# Side-chain replacements in an antibody Fv modelled against a Caldicellulosiruptor excisionase-family protein

A helix-borne tryptophan is the most distinctive residue of the site examined here, on an excisionase-family DNA binding domain protein from Caldicellulosiruptor. All structures and binding effects described are computed, not measured.

Target sequence: MEIINLQKQREKIKRATYSIEEVAKLLGVSYKLASKLVHSKGFPKIQIGRRILIPKDLFWEWLKNNPEIKI

Starting Fv: VH: QVQLVESGPEMRKPGESLKISCKTSGYTSTNYFTAWVRQLPGKGLQWMGIIFPGNSGARYHPSVQGHVTMSTDSSLTTAYLQWSSLKASDTGIYYCARWNTEDILTGDYFSWGQGTLVTVSS VL: DIQLTQSPDSLAVSLGERATINCKSSQSLLFNDDGNGHLAWYQHKSGQPPKLLFFWDSNRASGVSDRFSGSGSGTDFTLTIDNLQAEDVALYYCQHGSVLNFNFGQGTKLEIK

This is the structural model for those sequences.
Amino acid sequence: MEIINLQKQREKIKRATYSIEEVAKLLGVSYKLASKLVHSKGFPKIQIGRRILIPKDLFWEWLKNNPEIKI
Amino acid sequence: QVQLVESGPEMRKPGESLKISCKTSGYTSTNYFTAWVRQLPGKGLQWMGIIFPGNSGARYHPSVQGHVTMSTDSSLTTAYLQWSSLKASDTGIYYCARWNTEDILTGDYFSWGQGTLVTVSS
Amino acid sequence: DIQLTQSPDSLAVSLGERATINCKSSQSLLFNDDGNGHLAWYQHKSGQPPKLLFFWDSNRASGVSDRFSGSGSGTDFTLTIDNLQAEDVALYYCQHGSVLNFNFGQGTKLEIK
Repeated sequence: MEIINLQKQREKIKRATYSIEEVAKLLGVSYKLASKLVHSKGFPKIQIGRRILIPKDLFWEWLKNNPEIKI
Repeated sequence: QVQLVESGPEMRKPGESLKISCKTSGYTSTNYFTAWVRQLPGKGLQWMGIIFPGNSGARYHPSVQGHVTMSTDSSLTTAYLQWSSLKASDTGIYYCARWNTEDILTGDYFSWGQGTLVTVSS
Repeated sequence: DIQLTQSPDSLAVSLGERATINCKSSQSLLFNDDGNGHLAWYQHKSGQPPKLLFFWDSNRASGVSDRFSGSGSGTDFTLTIDNLQAEDVALYYCQHGSVLNFNFGQGTKLEIK
């Protein structure tokens, strides 16, 4: 029961967030450039231990609100 | 499978306005990005700009910033490229490419329109 | 801003021979530790839309002949066409980007010698 609930929670988080690698794919840039962007001030992220998760909806809203970004 | 149909060939004089279109055929409600890519005579492929989904903004290549406007209709099935005042140097072939976020993450394909020939001459 | 530089600008190769086209990016395009980068190859024939050949460096697009191969990673990339056919006469472009830009190399014209 508890293990199954944890697996469902992990899958829901996976569907709701991007990794830094996925952000790199979406932006069409290197991992290093994507990581630099993700670590910048004001970038929408959740840090869980060493992992950084990027909420999908907040990511696209952030890009829309920051049209002047240069990488 | 998504297909893109661009509007037909256009002939204009310098100073005239023009709006060309790129319509998605088939059924789609997904958020699509649109890129406009042109080929001027004797030149290679050059991106002109990218429209964010929902007509929520656009990023223009510096060479066309302020010269063209990109937009989508309210149903989000048609993307537009518009000039308020054409120049002879705008003569060329204009392609649209459209994609969604899921396609990018799988490394999958951009759909391309067939191209619109725009001729601007006195 | 990431620049793509192709070489050569034009290339003439005999039927049945091998054509080689190079692309250099001004910065690394790697997006993971497995050596995958954001580099695509396109074929463009007059009167047709651009046709995707490879994405993520060496991943073949559907319907692309085995005579084509993509290689390289990071900043240096190569498109190779073996056993050149008359139908391969076209302009060839490397490309990177998606939502922030959509950059092409300057193109390489491939002709039959």

Numbering is sequential along each chain. HC and LC mark the binder's heavy and light chains, and residues without either label belong to the target. At the start, HC Phe33, HC Thr101 and LC Val99 rest on Trp60, the heavy CDR3 covers Leu26, and the light CDR1 lies along Lys25. Each mutant is built on the current lead and compared with it.

## 1. HC Asn55

Replacing HC asparagine 55 with serine is predicted to leave binding much as it is. The asparagine, in CDR2, has no stable contact, whereas the serine lies against Lys64. LC Phe31 gains a backbone hydrogen bond with Tyr31, and LC Asn32 stops packing against Glu21. The starting design remains the lead.

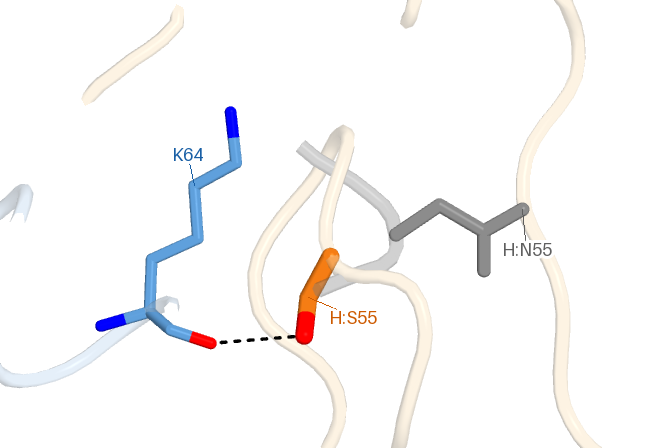
HC asparagine 55 to serine near Lys64, with the old side chain gray, the new one orange and the target blue. Throughout, dashed lines are the polar contacts of just the one model drawn; a bond that most other predictions lack is treated as absent in the text.

## 2. LC Leu30 and Ser98

LC leucine 30 to threonine, together with LC serine 98 to aspartate, seems unfavorable to predicted binding. In the lead, LC Leu30 pairs backbone to backbone with Tyr31, and LC Ser98 hydrogen-bonds to the Leu26 backbone. The mutant has no reliable pose. Aspartate may be repelled by a backbone carbonyl, but the replacements cannot be separated, and neither is kept.

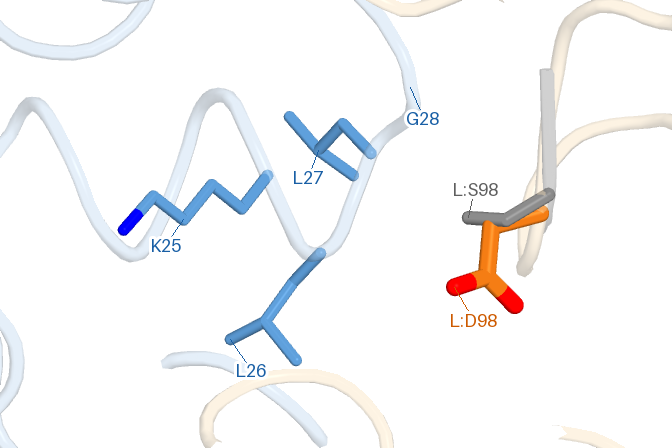
LC serine 98 to aspartate beside Lys25, Leu26, Leu27 and Gly28.

## 3. LC Phe31

The complex bearing LC phenylalanine 31 to serine is likely looser than that of the current lead. The CDR1 ring lies against Lys25, whose long hydrocarbon stem offers a nonpolar surface. Serine is probably too small and polar to cover it, although the mutant's placement is uncertain. Phenylalanine stays.

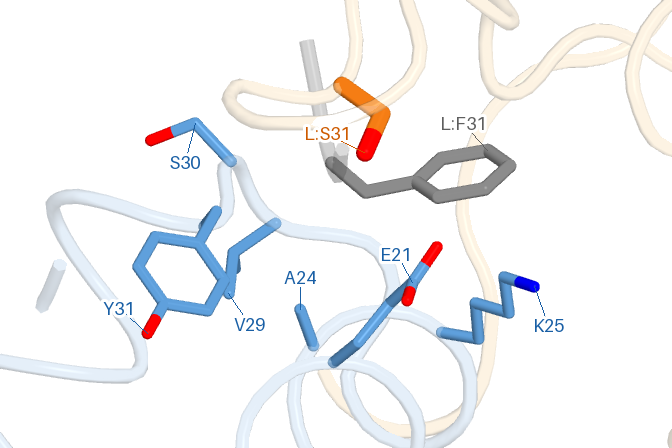
LC phenylalanine 31 to serine with Glu21, Ala24, Lys25 and Tyr31.

## 4. HC Phe52 and LC Val99

Bearing HC phenylalanine 52 to tyrosine and LC valine 99 to glutamate, the Fv is predicted to bind far less strongly. HC Phe52 only grazes Lys64, while LC Val99 sits against Leu27 and Trp60. A charge on that hydrophobic patch is a plausible cause, but the mutant has no dependable pose and the tyrosine may contribute. Both are discarded.

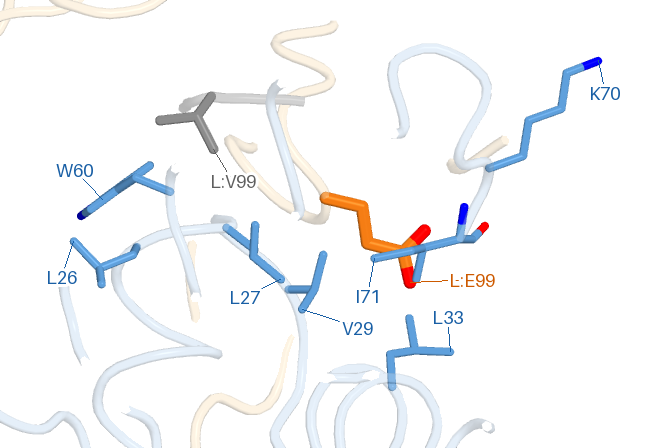
LC valine 99 to glutamate, overlaid on the earlier pose, near Leu26, Leu27 and Trp60.

## 5. LC His38

Predicted binding after LC histidine 38 to phenylalanine is essentially unchanged. Phenylalanine keeps the packing on Lys25 and Gly28 and adds Val29, but cannot make histidine's hydrogen bond to the Lys25 backbone. Elsewhere, HC Glu102 forms a salt bridge with Lys56, and HC Phe52 takes over from HC Phe33 on Trp60. Gains and losses apparently cancel, and histidine stays.

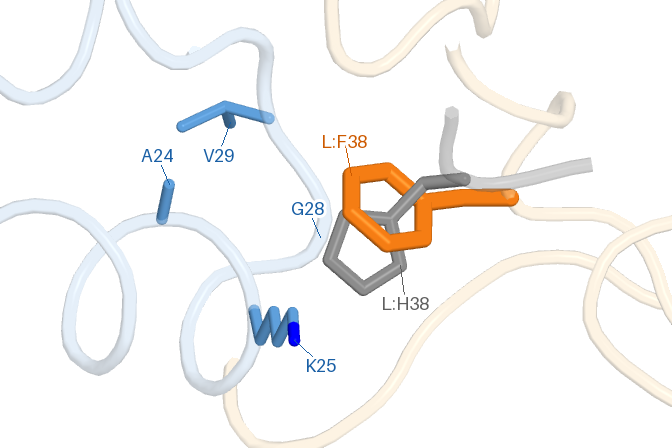
LC histidine 38 to phenylalanine with Ala24, Lys25, Gly28 and Val29.

## 6. LC Ser28 and Ser98

The mutant combining LC serine 28 to phenylalanine with LC serine 98 to leucine shows much poorer predicted binding. LC Ser28 only brushes Ser30, and leucine lacks the hydroxyl that LC Ser98 can offer the Leu26 backbone. Either larger side chain could crowd the interface, but no trustworthy pose is available to tell. Neither is kept.

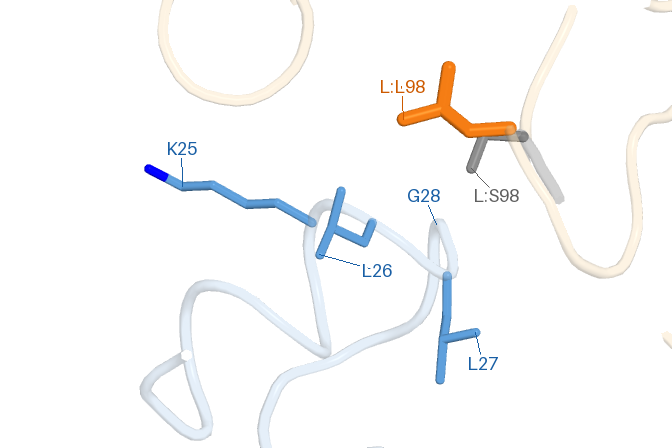
LC serine 98 to leucine beside Lys25, Leu26, Leu27 and Gly28.

## 7. HC Phe33

Changing HC phenylalanine 33 to valine strengthens predicted binding. The CDR1 ring packs against Trp60, which valine scarcely reaches, but HC Phe52 now lies on the tryptophan. HC Ile104 gains Lys25 and LC Phe31 gains Ala24, while HC Leu105 leaves Tyr18 and Leu26. Removing bulk may let the neighboring loops settle better. This mutant becomes the current lead.

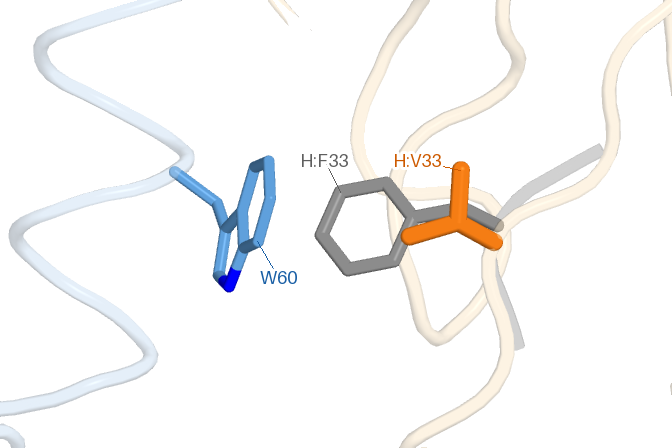
HC phenylalanine 33 to valine next to Trp60.

## 8. HC Phe52 and Thr101

HC phenylalanine 52 to histidine, paired with HC threonine 101 to leucine, appears favorable to binding in the model. Histidine retains the contacts with Trp60 and Leu63 but gives up Lys64. In the lead, HC Thr101 packs only on Leu26, whereas the longer, nonpolar leucine spans Leu26 and Trp60. That bridge could explain the gain, though neither replacement is isolated here. Both are carried forward.

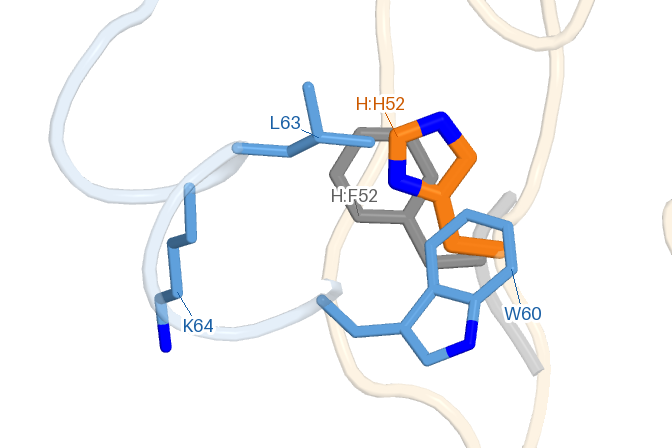
HC phenylalanine 52 to histidine with Trp60, Leu63 and Lys64.

## 9. HC Asn55

With HC asparagine 55 to serine, now placed in the current lead, the complex is likely looser. Asparagine again has no stable contact, serine just grazes Lys64, and HC Val33 gains packing on Trp60. These contacts do not explain the decline. The same replacement was neutral in mutant 1, so its effect seems to depend on context. Asparagine stays.

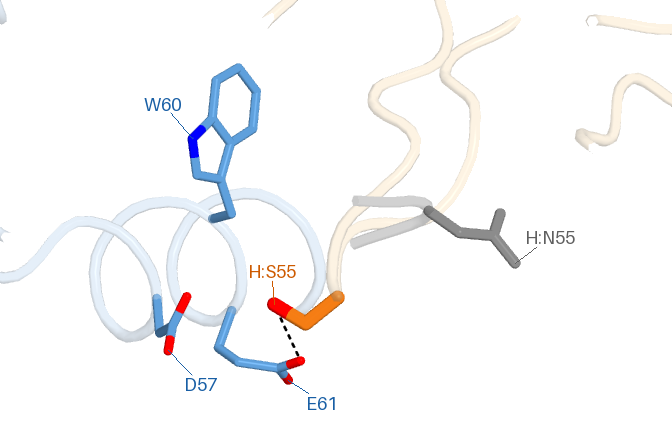
HC asparagine 55 to serine near Asp57, Trp60 and Glu61.

## 10. HC Leu101

Carrying HC leucine 101 to glycine, the Fv is expected to bind much less strongly. Glycine hardly reaches Leu26 or Trp60, and the pose shifts. HC Trp99 loses Leu26, and HC Ile104 loses Tyr18 and Glu22. New contacts, including a salt bridge from HC Glu102 to Lys56, do not compensate. Leucine probably anchors CDR3 on this patch, and it is retained.

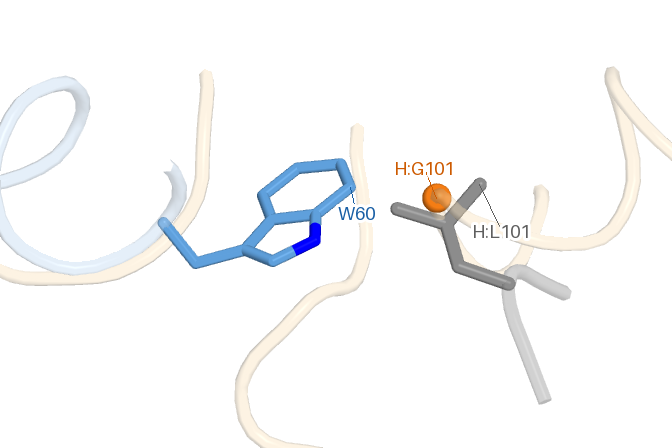
HC leucine 101 to glycine next to Trp60.

## 11. HC Ile104 and Leu105

After HC isoleucine 104 to tryptophan and HC leucine 105 to glutamine, predicted binding is sharply reduced. Isoleucine fits among Tyr18, Glu22, Lys25 and Leu26, of which tryptophan keeps only Leu26. Glutamine loses leucine's packing on Glu21 and Glu22. The pose shifts, and LC Phe31 no longer packs on Glu21, Ala24 or Tyr31. Bulk, polarity or both may be responsible, and the pair is dropped.

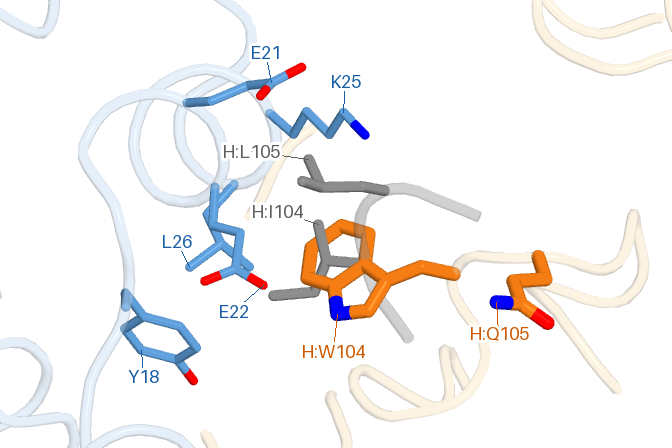
HC isoleucine 104 to tryptophan and leucine 105 to glutamine with Tyr18, Glu21, Glu22, Lys25 and Leu26.

## 12. HC Arg59

The HC arginine 59 to glutamate mutant shows far poorer predicted binding. This CDR2 arginine hydrogen-bonds to the backbone of Pro67 and Ile69 in the target's C-terminal loop. Glutamate is shorter and cannot donate hydrogen bonds to carbonyls, which probably explains the loss, although no reliable pose confirms it. Arginine stays.

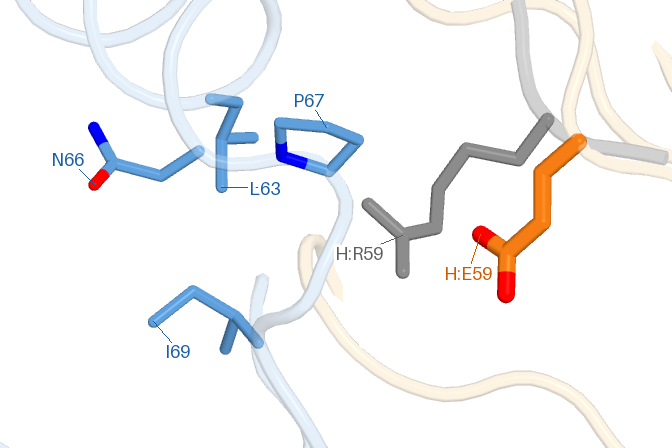
HC arginine 59 to glutamate, overlaid on the earlier pose, near Leu63, Asn66, Pro67 and Ile69.

## 13. HC Leu101

Replacing HC leucine 101 with tyrosine weakens predicted binding. The ring keeps Trp60 but loses Leu26, while HC Pro53 leaves Trp60 and LC His38 leaves Val29. Taken with the glycine mutant, this suggests that the position needs a side chain shaped to meet both Leu26 and Trp60, and that size alone is insufficient. Leucine is kept.

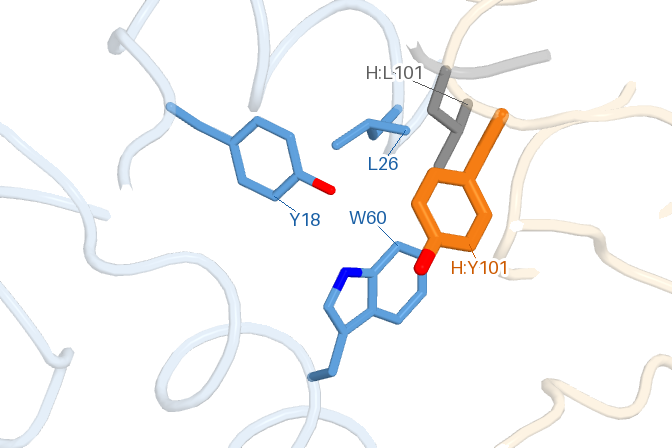
HC leucine 101 to tyrosine with Tyr18, Leu26 and Trp60.

## 14. HC Asn31 and Ile104

HC asparagine 31 to aspartate, with HC isoleucine 104 to leucine, seems inconsequential for predicted binding. Aspartate turns a glancing contact with Lys56 into a salt bridge. Leucine preserves the packing on Tyr18, Glu22 and Leu26, and its backbone hydrogen-bonds to Lys25. However, LC Phe31 loses Lys25 and LC His38 loses Val29, which may offset the gains. The current lead stands.

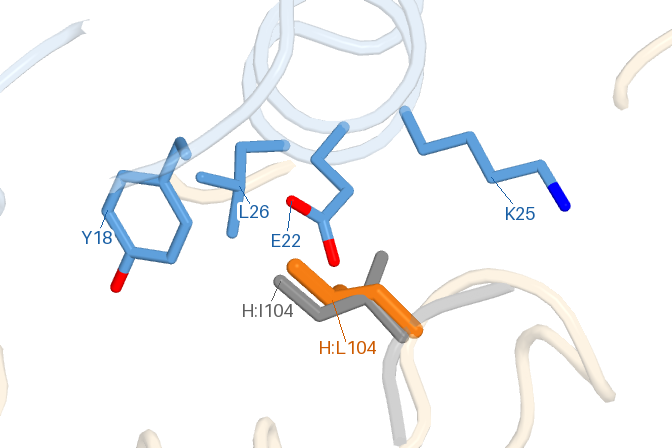
HC isoleucine 104 to leucine with Tyr18, Glu22, Lys25 and Leu26.

## 15. HC Pro53 and LC Ser98

The complex bearing HC proline 53 to tyrosine and LC serine 98 to arginine is likely much looser. In the lead, the proline rests on Trp60 and the serine on Leu27. Tyrosine merely brushes Lys56 and Asp57, and arginine skims Leu27 to Val29 and Leu33. The pose shifts, and HC Ile104 loses Tyr18, Glu22 and Leu26. Either large side chain may displace the Fv, and neither is kept.

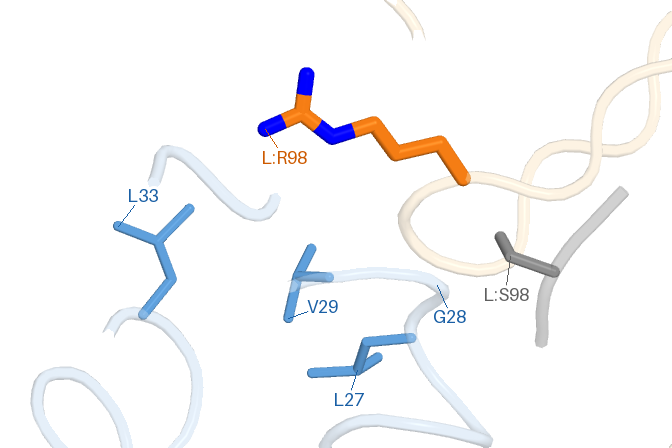
LC serine 98 to arginine with Leu27, Gly28, Val29 and Leu33.

## 16. HC Ser56 and Leu105

With HC serine 56 to lysine and HC leucine 105 to glycine, the Fv is predicted to bind less strongly. The serine lightly touches Trp60 and Lys64, whereas lysine lies against Pro67 in a different overall pose. Glycine gives up leucine's contacts with Glu21 and Glu22. That loss may matter, as in mutant 11, but neither mutant isolates it. Both replacements are discarded.

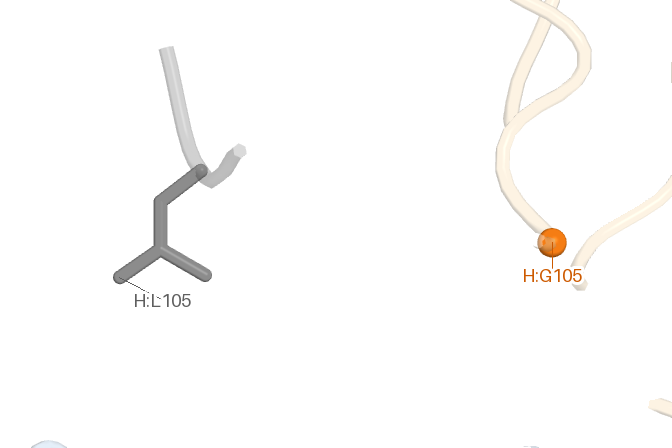
HC leucine 105 to glycine, with no target residue close enough to be drawn.

## 17. LC Phe31 and Leu100

Predicted binding after LC phenylalanine 31 to serine and LC leucine 100 to tryptophan is greatly reduced, and the pose is unresolved. In the lead, LC Phe31 covers Glu21, Ala24, Lys25 and Tyr31, while LC Leu100 sits against Leu27 and Ile71. The serine alone was unfavorable in mutant 3, so it probably contributes, and the tryptophan's share is unknown. Neither is kept.

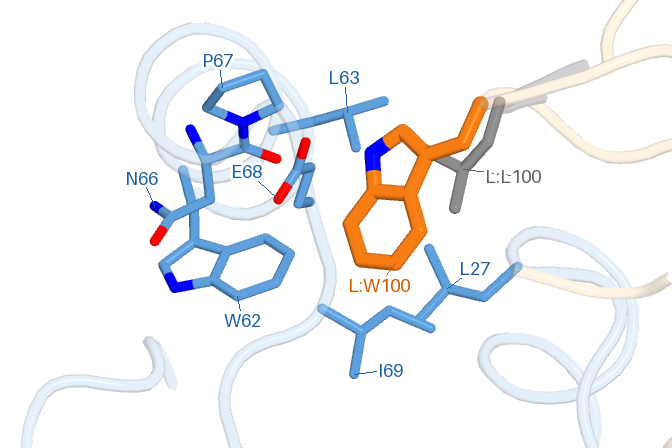
LC leucine 100 to tryptophan near Leu27, Trp62, Leu63 and Ile69.

## 18. LC Gln27

The LC glutamine 27 to lysine mutant shows about the same predicted binding. Glutamine only grazes the terminal Ile71, while lysine hydrogen-bonds to its backbone. A bond at an exposed chain end probably adds little, since water competes for it. Glutamine stays.

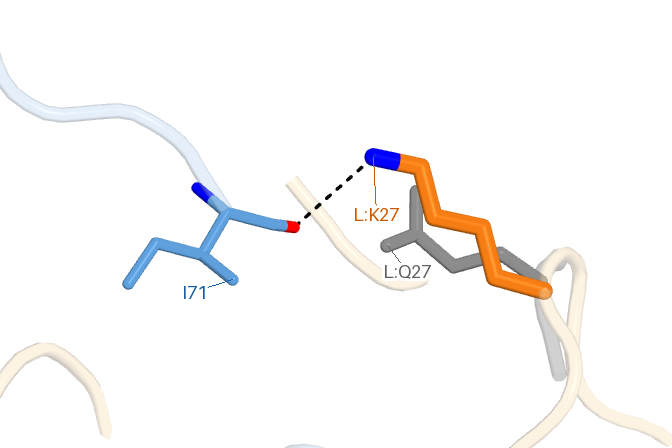
LC glutamine 27 to lysine next to Ile71.

## What the target wants from a binder

The best design is mutant 8, which carries HC phenylalanine 33 to valine, HC phenylalanine 52 to histidine and HC threonine 101 to leucine. Its predicted binding is far better than that of the starting Fv, and its interface is modelled with moderate confidence.

Final Fv: VH: QVQLVESGPEMRKPGESLKISCKTSGYTSTNYVTAWVRQLPGKGLQWMGIIHPGNSGARYHPSVQGHVTMSTDSSLTTAYLQWSSLKASDTGIYYCARWNLEDILTGDYFSWGQGTLVTVSS VL: DIQLTQSPDSLAVSLGERATINCKSSQSLLFNDDGNGHLAWYQHKSGQPPKLLFFWDSNRASGVSDRFSGSGSGTDFTLTIDNLQAEDVALYYCQHGSVLNFNFGQGTKLEIK

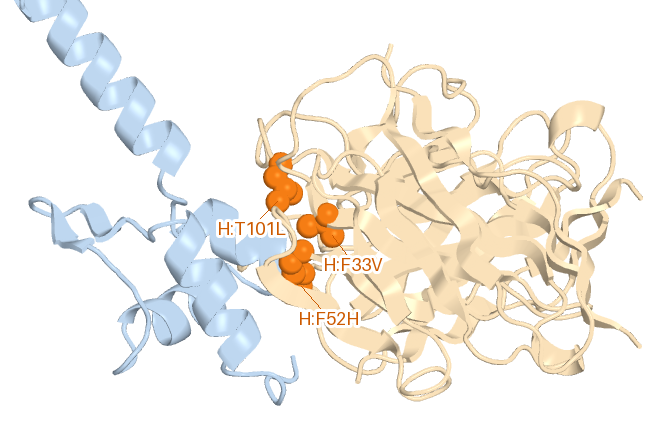
The final complex, with the target pale blue, the binder pale orange and side chains that differ from the start as orange spheres.

The predictions favor close, mostly nonpolar coverage of Leu26, Leu27 and Trp60. Single replacements support leucine at HC 101 to span Leu26 and Trp60, and the smaller valine over phenylalanine at HC 33. They also support phenylalanine at LC 31 along Lys25, and arginine at HC 59 to bond with the backbone of Pro67 and Ile69.

Evidence from paired replacements is less direct. It favors aliphatic side chains at HC 104 and 105 against Tyr18 and the Glu21 to Leu26 helix, and at LC 99 and 100 beside Leu26 and Leu27. It also favors keeping HC Pro53 and LC Ser98 compact, with HC His52 lying on Trp60 and Leu63.

The predictions disfavor glycine or tyrosine at HC 101, glutamate at HC 59, serine at LC 31 or, in the final context, at HC 55, and probably charge or extra bulk in the light CDR3. New polar contacts at the rim, whether to Lys56 or Ile71, bring no net predicted gain in these mutants.